Interviewer: How does a binder grip a site that mixes exposed strand backbone, greasy side chains and polar groups? The target is a CHRD domain-containing protein from Sandaracinus amylolyticus.

Target sequence: MIGLAVVGCGDDDEDAAFTSMLSLTTVEEVPVCPAAGADAMGSGDVLIDADGTSIRVMNLFYSGLSGPATAGHIHFGDRGEAGPVILPFADVTSPIDETFTAADYPASPPEGAPADFTAFVDAVRRGETYVNIHTEACAPGEIRAQIE

Starting minibinder, 94 residues: QYATVSIKKKKVKGGSIVEMSGSKKALKRALKILKSLSKEVQQKIINKAAKVLEEAEEAIMRIYKKDEDHVVVIFGFKTKDGQYEVRELTIPIN

Here is the predicted structure of the unmutated complex.
Amino acid sequence: MIGLAVVGCGDDDEDAAFTSMLSLTTVEEVPVCPAAGADAMGSGDVLIDADGTSIRVMNLFYSGLSGPATAGHIHFGDRGEAGPVILPFADVTSPIDETFTAADYPASPPEGAPADFTAFVDAVRRGETYVNIHTEACAPGEIRAQIE
Amino acid sequence: QYATVSIKKKKVKGGSIVEMSGSKKALKRALKILKSLSKEVQQKIINKAAKVLEEAEEAIMRIYKKDEDHVVVIFGFKTKDGQYEVRELTIPIN
Repeated sequence: MIGLAVVGCGDDDEDAAFTSMLSLTTVEEVPVCPAAGADAMGSGDVLIDADGTSIRVMNLFYSGLSGPATAGHIHFGDRGEAGPVILPFADVTSPIDETFTAADYPASPPEGAPADFTAFVDAVRRGETYVNIHTEACAPGEIRAQIE
Repeated sequence: QYATVSIKKKKVKGGSIVEMSGSKKALKRALKILKSLSKEVQQKIINKAAKVLEEAEEAIMRIYKKDEDHVVVIFGFKTKDGQYEVRELTIPIN
């Protein structure tokens, strides 16, 4: 019989107004990558603070990819659409933990994308954005989850 | 409702236990979900966590009730040879 213990909050207290569980799968990609790993999958969290000043992607882990991850992003786009990169991850080594603020928002956002970080946060809350992981064999993306 | 916490094996007198850590809110959510399950299901989850921890020093554990009859547990961990694994389990709760 193996027991369970709880160790108190050594981590920052999560005061998130918005949270989303990510389930990254190959079939969510647009287009679906024919070379994607058969068991490719990922899981992670997205948190937005109460003031809407940061977006954090954390505990994002993945396995079974066709090869090493080459990039990861938050894209602007609805489920079933391929959309532009908005916020690139600086380090795609699993697990991914990235926090974005207004300073990270592109100075010249892609056409059709939210004009600034505040509008982008609203788009995230509305389910108009997604996270994905890219590989060499799946340059448009291998696994994807809508943030919702 | 879902919760994401870190887990690791902690040595104690007479063996080892699974130790959960995380933010106050994450731990509260995890405990709420676990307490809603029978002791048998709770122990099954703990045993599977311990099995993952035979393969890794620590893991990320995510847990949520899929429906009235199933709980889903997802583990993310780096194996001893450096590969990152994701293991998803659906456990009946009736």

Designer: All structures and binding effects here are computed, not measured. The binder's second strand pairs with the target's backbone from Gly3 to Val7, while its other strands meet target Met21, Asp45 and Phe61.

Interviewer: The first round puts serine in place of binder Tyr84, which lies in the fifth strand against target Phe61, Ser94 and Pro95. What happens to binding strength?

Designer: Predicted strength increases greatly, and this becomes the baseline. The serine hydrogen-bonds to target Ser94 and the backbone of target Tyr62, while binder Lys78 reaches target Ser94 and Pro95. A small hydroxyl side chain probably fits these polar partners better than a bulky ring.

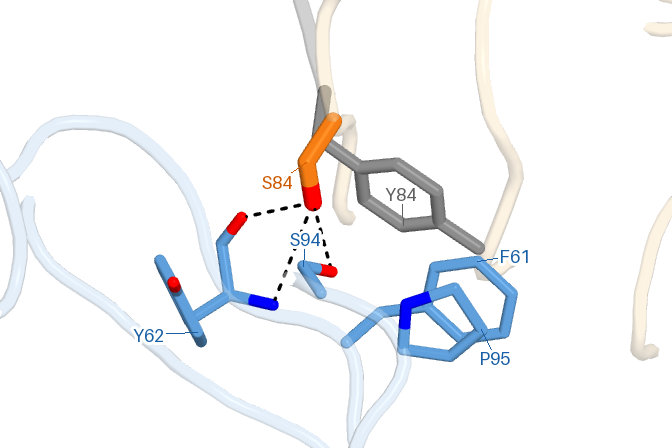
Serine (orange) in place of binder Tyr84 (gray), with target Phe61, Tyr62, Ser94 and Pro95 (blue). Only one of the repeated predictions is pictured each time, with dashes for its possible hydrogen bonds; the text counts only contacts that most of the models share.

Interviewer: Binder Arg62, in the third strand, forms a salt bridge with target Asp45 and contacts target Met21, Ser43, Gly44 and Asn59. Is binding better or worse with asparagine in its place?

Designer: Far worse, by prediction, so arginine stays. Asparagine bonds to target Ser43 and touches target Phe61, but the salt bridge disappears and the binder shifts. Lost charge and reach are the likely causes.

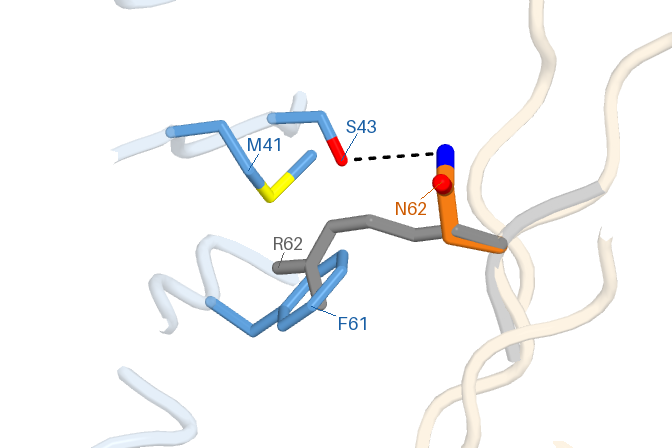
Asparagine in place of binder Arg62, old binder overlaid on the new pose, with target Met41, Ser43 and Phe61.

Interviewer: Binder Lys39, in the second helix, has no lasting target contact. Where does glutamate in its place rank?

Designer: Level with the baseline in predicted binding, so it is not kept. Glutamate finds no steady partner either, which may explain why reversing the charge matters so little.

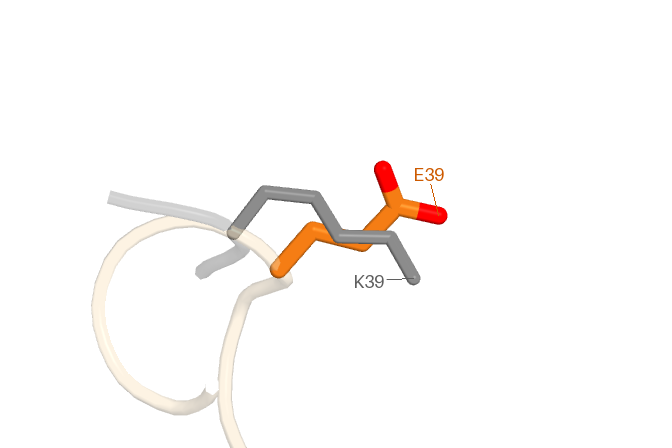
Glutamate in place of binder Lys39, with no target residue near enough to draw.

Interviewer: Binder Ser23, in a loop, hydrogen-bonds to target Asp13. Is aspartate in its place better, worse or the same?

Designer: About the same in the model, and serine stays. The bond goes and the new acid sits near target Asp12. Perhaps flexible loops soften the repulsion.

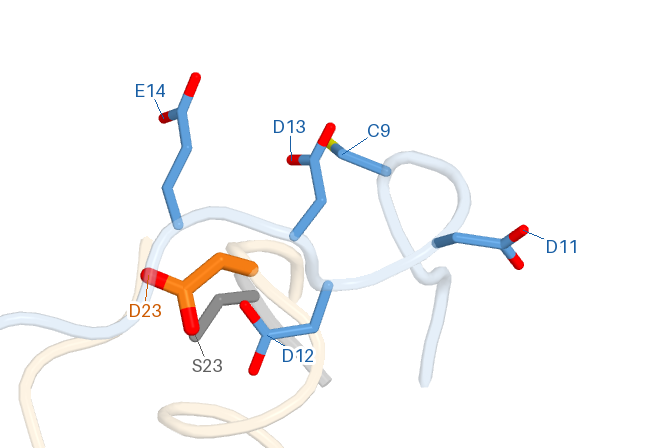
Aspartate in place of binder Ser23, with target Asp12, Asp13 and Glu14.

Interviewer: Binder Ile17, in the second strand, rests on target Gly3 and Ala5. Is leucine in its place bad news?

Designer: Neither good nor bad for predicted binding, so isoleucine remains. Leucine covers the same residues and seems to offer equivalent greasy bulk.

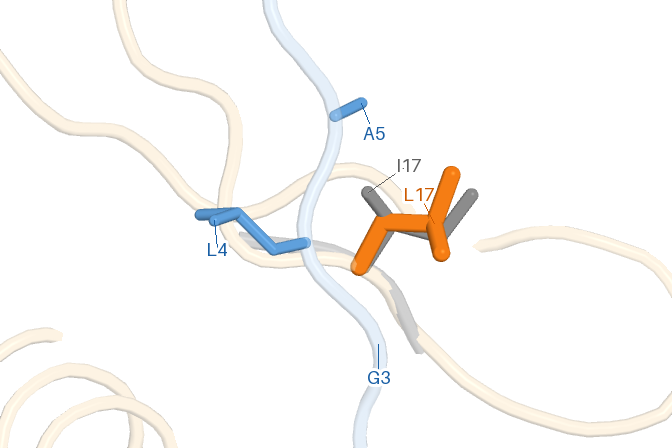
Leucine in place of binder Ile17, with target Gly3, Leu4 and Ala5.

Interviewer: Does lysine in place of binder Arg62, the partner of target Asp45, raise, lower or preserve binding?

Designer: It is predicted to preserve it, and the baseline keeps arginine. Lysine retains the salt bridge and contacts with target Met21, Ser43 and Gly44, suggesting that a long, positive side chain is what counts.

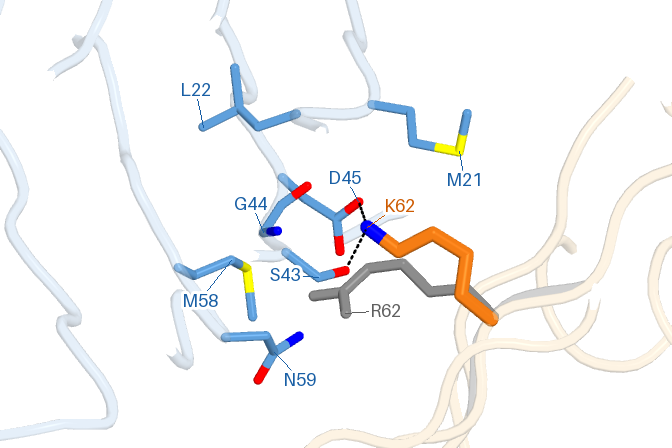
Lysine in place of binder Arg62, with target Met21, Ser43, Gly44 and Asp45.

Interviewer: Binder Met20, in the second strand, leans on target Leu4 and pairs backbones with target Ala5 and Val7. What is the impact of leucine in its place?

Designer: Computed strength is essentially unaffected, and methionine stays. Those contacts all persist, presumably because leucine is also hydrophobic and the hydrogen bonds need only backbone.

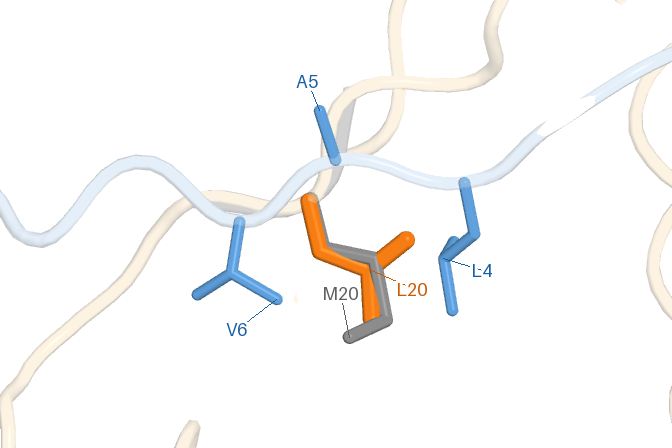
Leucine in place of binder Met20, with target Leu4, Ala5 and Val6.

Interviewer: Binder Ser84 hydrogen-bonds to target Tyr62 and Ser94. Does the design bind better or worse with valine in its place?

Designer: Much worse, the model says, so serine is retained. Valine touches target Ser94 but makes neither bond, and binder Lys78 loses its hold. Being smaller than tyrosine is apparently not enough without the hydroxyl.

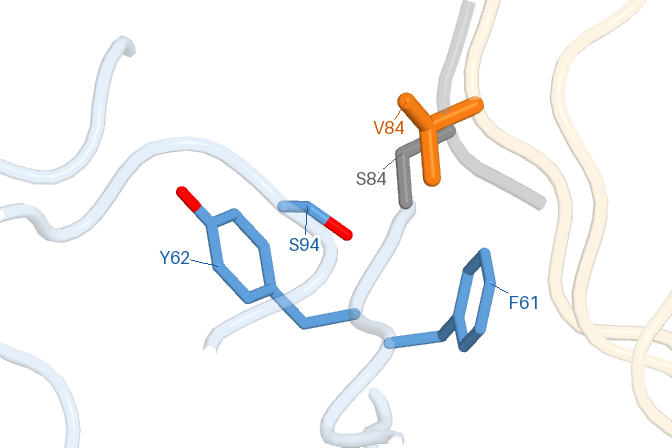
Valine in place of binder Ser84, with target Phe61, Tyr62 and Ser94.

Interviewer: How does glutamine in place of binder Arg62, which engages target Ser43 and Asp45, rank?

Designer: Far below the baseline in predicted binding, so it is dropped. Glutamine keeps only a bond to target Ser43, the pose moves, and binder Tyr2 leaves target Ser20 and Met21. Even a longer amide seems unable to replace the charge.

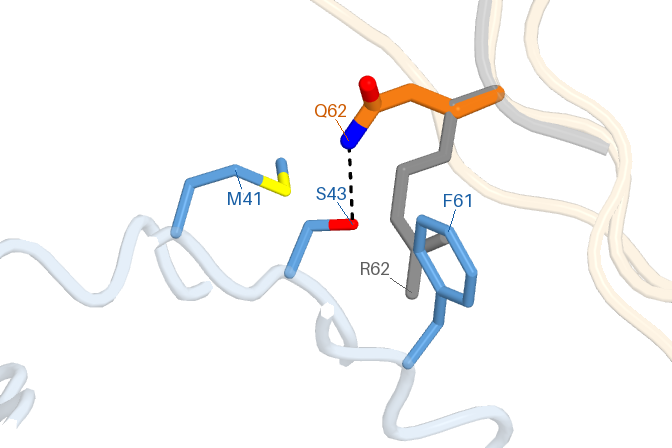
Glutamine in place of binder Arg62, old binder overlaid on the new pose, with target Met41, Ser43 and Phe61.

Interviewer: Binder Val86, in the fifth strand, nestles against target Met41, Phe61 and Tyr62, and its backbone bonds to target Ser63. Is alanine in its place better, worse or the same?

Designer: Far worse in the prediction, so valine stays. Alanine keeps the same partners, so the contacts alone do not explain it. A lone methyl group may fill this hydrophobic patch too loosely.

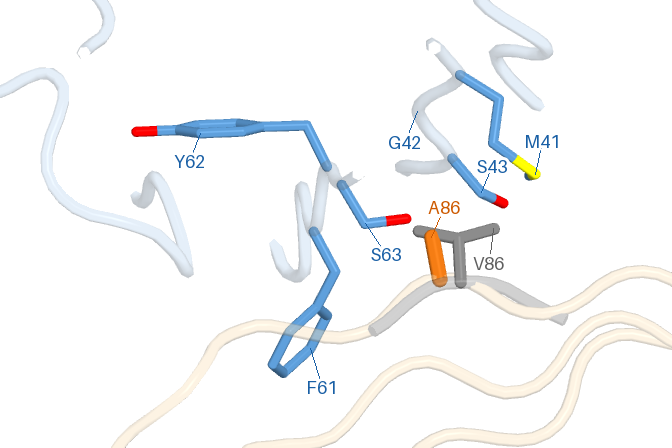
Alanine in place of binder Val86, with target Met41, Phe61, Tyr62 and Ser63.

Interviewer: Binder Leu34, in the first helix, only grazes target Leu4. Is glutamine in its place bad news?

Designer: No, the substitution is predicted to be neutral, and it is not carried forward. Glutamine's contact is just as faint, probably too faint for polarity to matter.

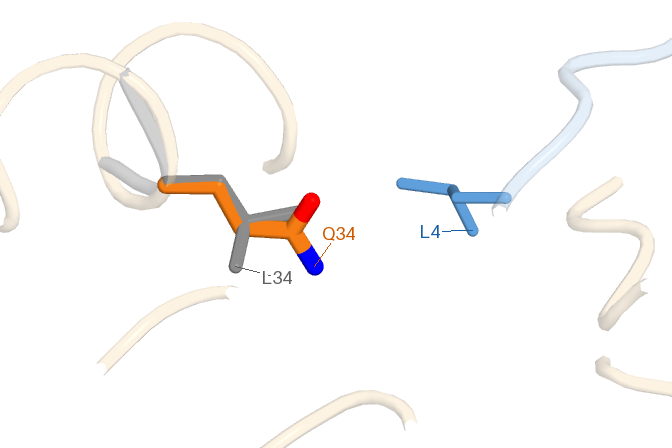
Glutamine in place of binder Leu34, with target Leu4.

Interviewer: Does threonine in place of binder Ile17, over target Gly3 and Ala5, raise, lower or preserve binding?

Designer: It preserves modelled binding, leaving the baseline unchanged. Threonine touches target Gly3 but not Ala5, so that bit of packing looks dispensable.

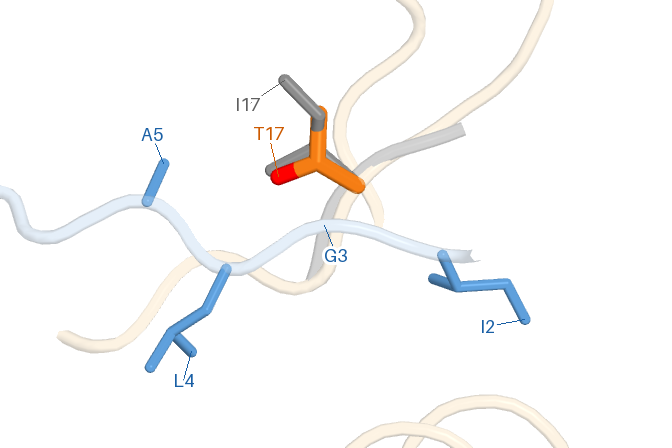
Threonine in place of binder Ile17, with target Gly3, Leu4 and Ala5.

Interviewer: What is the effect of proline in place of binder Ser84, the hydrogen-bond partner of target Tyr62 and Ser94?

Designer: Expected binding strength decreases sharply, and serine stays. Proline rests against target Ser94 without either bond, and binder Lys78 comes off target Pro95. The missing hydroxyl is again the likely cause, and proline may also strain the strand.

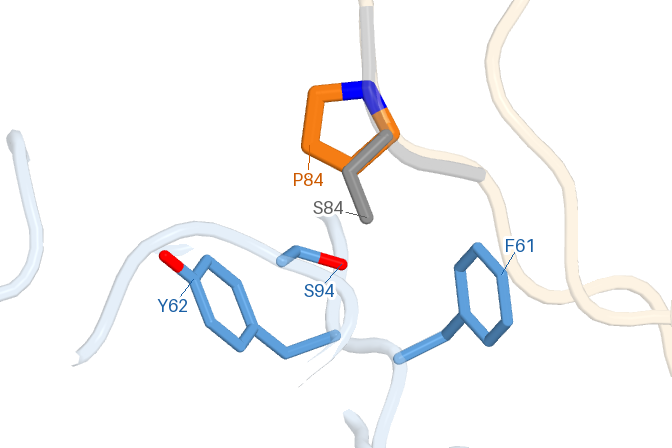
Proline in place of binder Ser84, with target Phe61, Tyr62 and Ser94.

Interviewer: Binder Val18, in the second strand, pairs backbones with target Gly3 and Ala5 and touches target Leu4. Is binding better or worse with threonine in its place?

Designer: Neither; it is expected to be similar, and valine remains. Threonine keeps those contacts, probably because it shares valine's branched, strand-friendly shape.

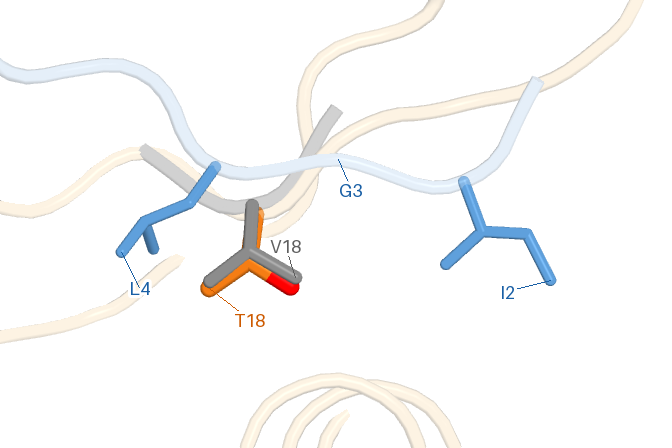
Threonine in place of binder Val18, with target Ile2, Gly3 and Leu4.

Interviewer: Binder Thr4, in the first strand, both hydrogen-bonds to and presses against target Asp45. Where does serine in its place rank?

Designer: Above the baseline in predicted binding, so it becomes the new baseline. Serine keeps the bond without the packing. Binder Tyr2 now bonds to target Asp45 too, and binder Arg62 gains a bond to target Ser43's backbone. Removing a methyl group may let this polar network settle.

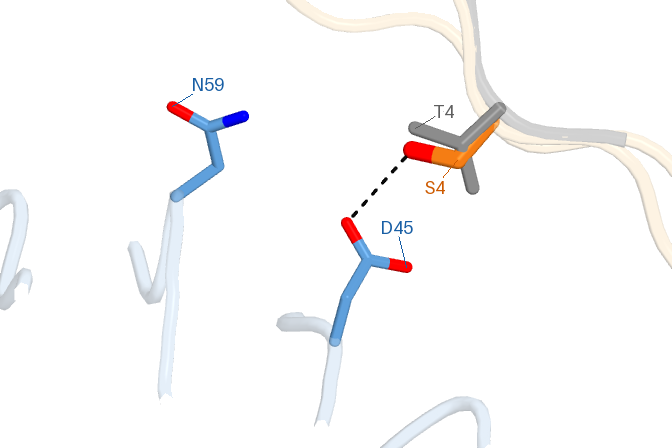
Serine in place of binder Thr4, with target Asp45 and Asn59.

Interviewer: In that baseline, binder Arg62 still pairs with target Asp45. Is tyrosine in its place better, worse or the same?

Designer: Far worse, as computed, so arginine stays. The ring lies against target Met41, Ser43 and Phe61, the binder shifts, and binder Tyr2 loses target Ser20, Met21 and Asp45. Bulk apparently cannot stand in for the salt bridge.

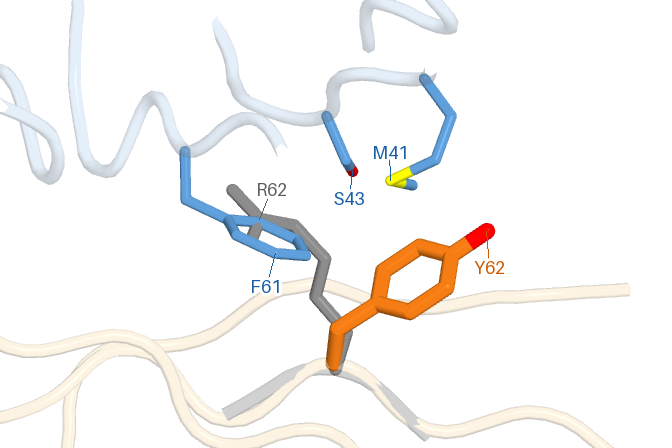
Tyrosine in place of binder Arg62, old binder overlaid on the new pose, with target Met41, Ser43 and Phe61.

Interviewer: Which design is best overall?

Designer: The one with serine in place of both binder Tyr84 and Thr4. It is predicted to bind far better than the start, with a confidently modelled interface.

Final sequence: QYASVSIKKKKVKGGSIVEMSGSKKALKRALKILKSLSKEVQQKIINKAAKVLEEAEEAIMRIYKKDEDHVVVIFGFKTKDGQSEVRELTIPIN

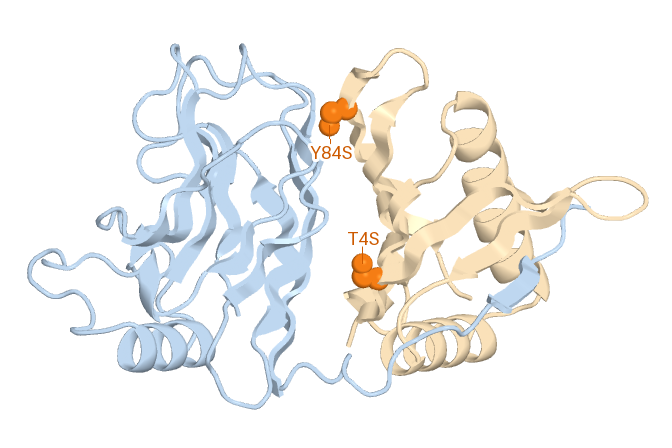
The final complex, target pale blue and binder pale orange, with binder Ser4 and Ser84 as orange spheres.

Interviewer: What does this target want from a binder?

Designer: The predictions favor arginine or lysine at binder position 62 to pair with target Asp45, with serine over threonine at binder position 4 beside that acid. They favor serine at binder position 84 to bond with target Tyr62 and Ser94, and valine's hydrophobic bulk at binder position 86 against target Met41 and Phe61. The binder's second strand supplies backbone pairing and tolerates the modest substitutions tried at 17, 18 and 20. The binder residues to avoid, by these predictions, are uncharged ones at 62, tyrosine, valine or proline at 84, and alanine at 86.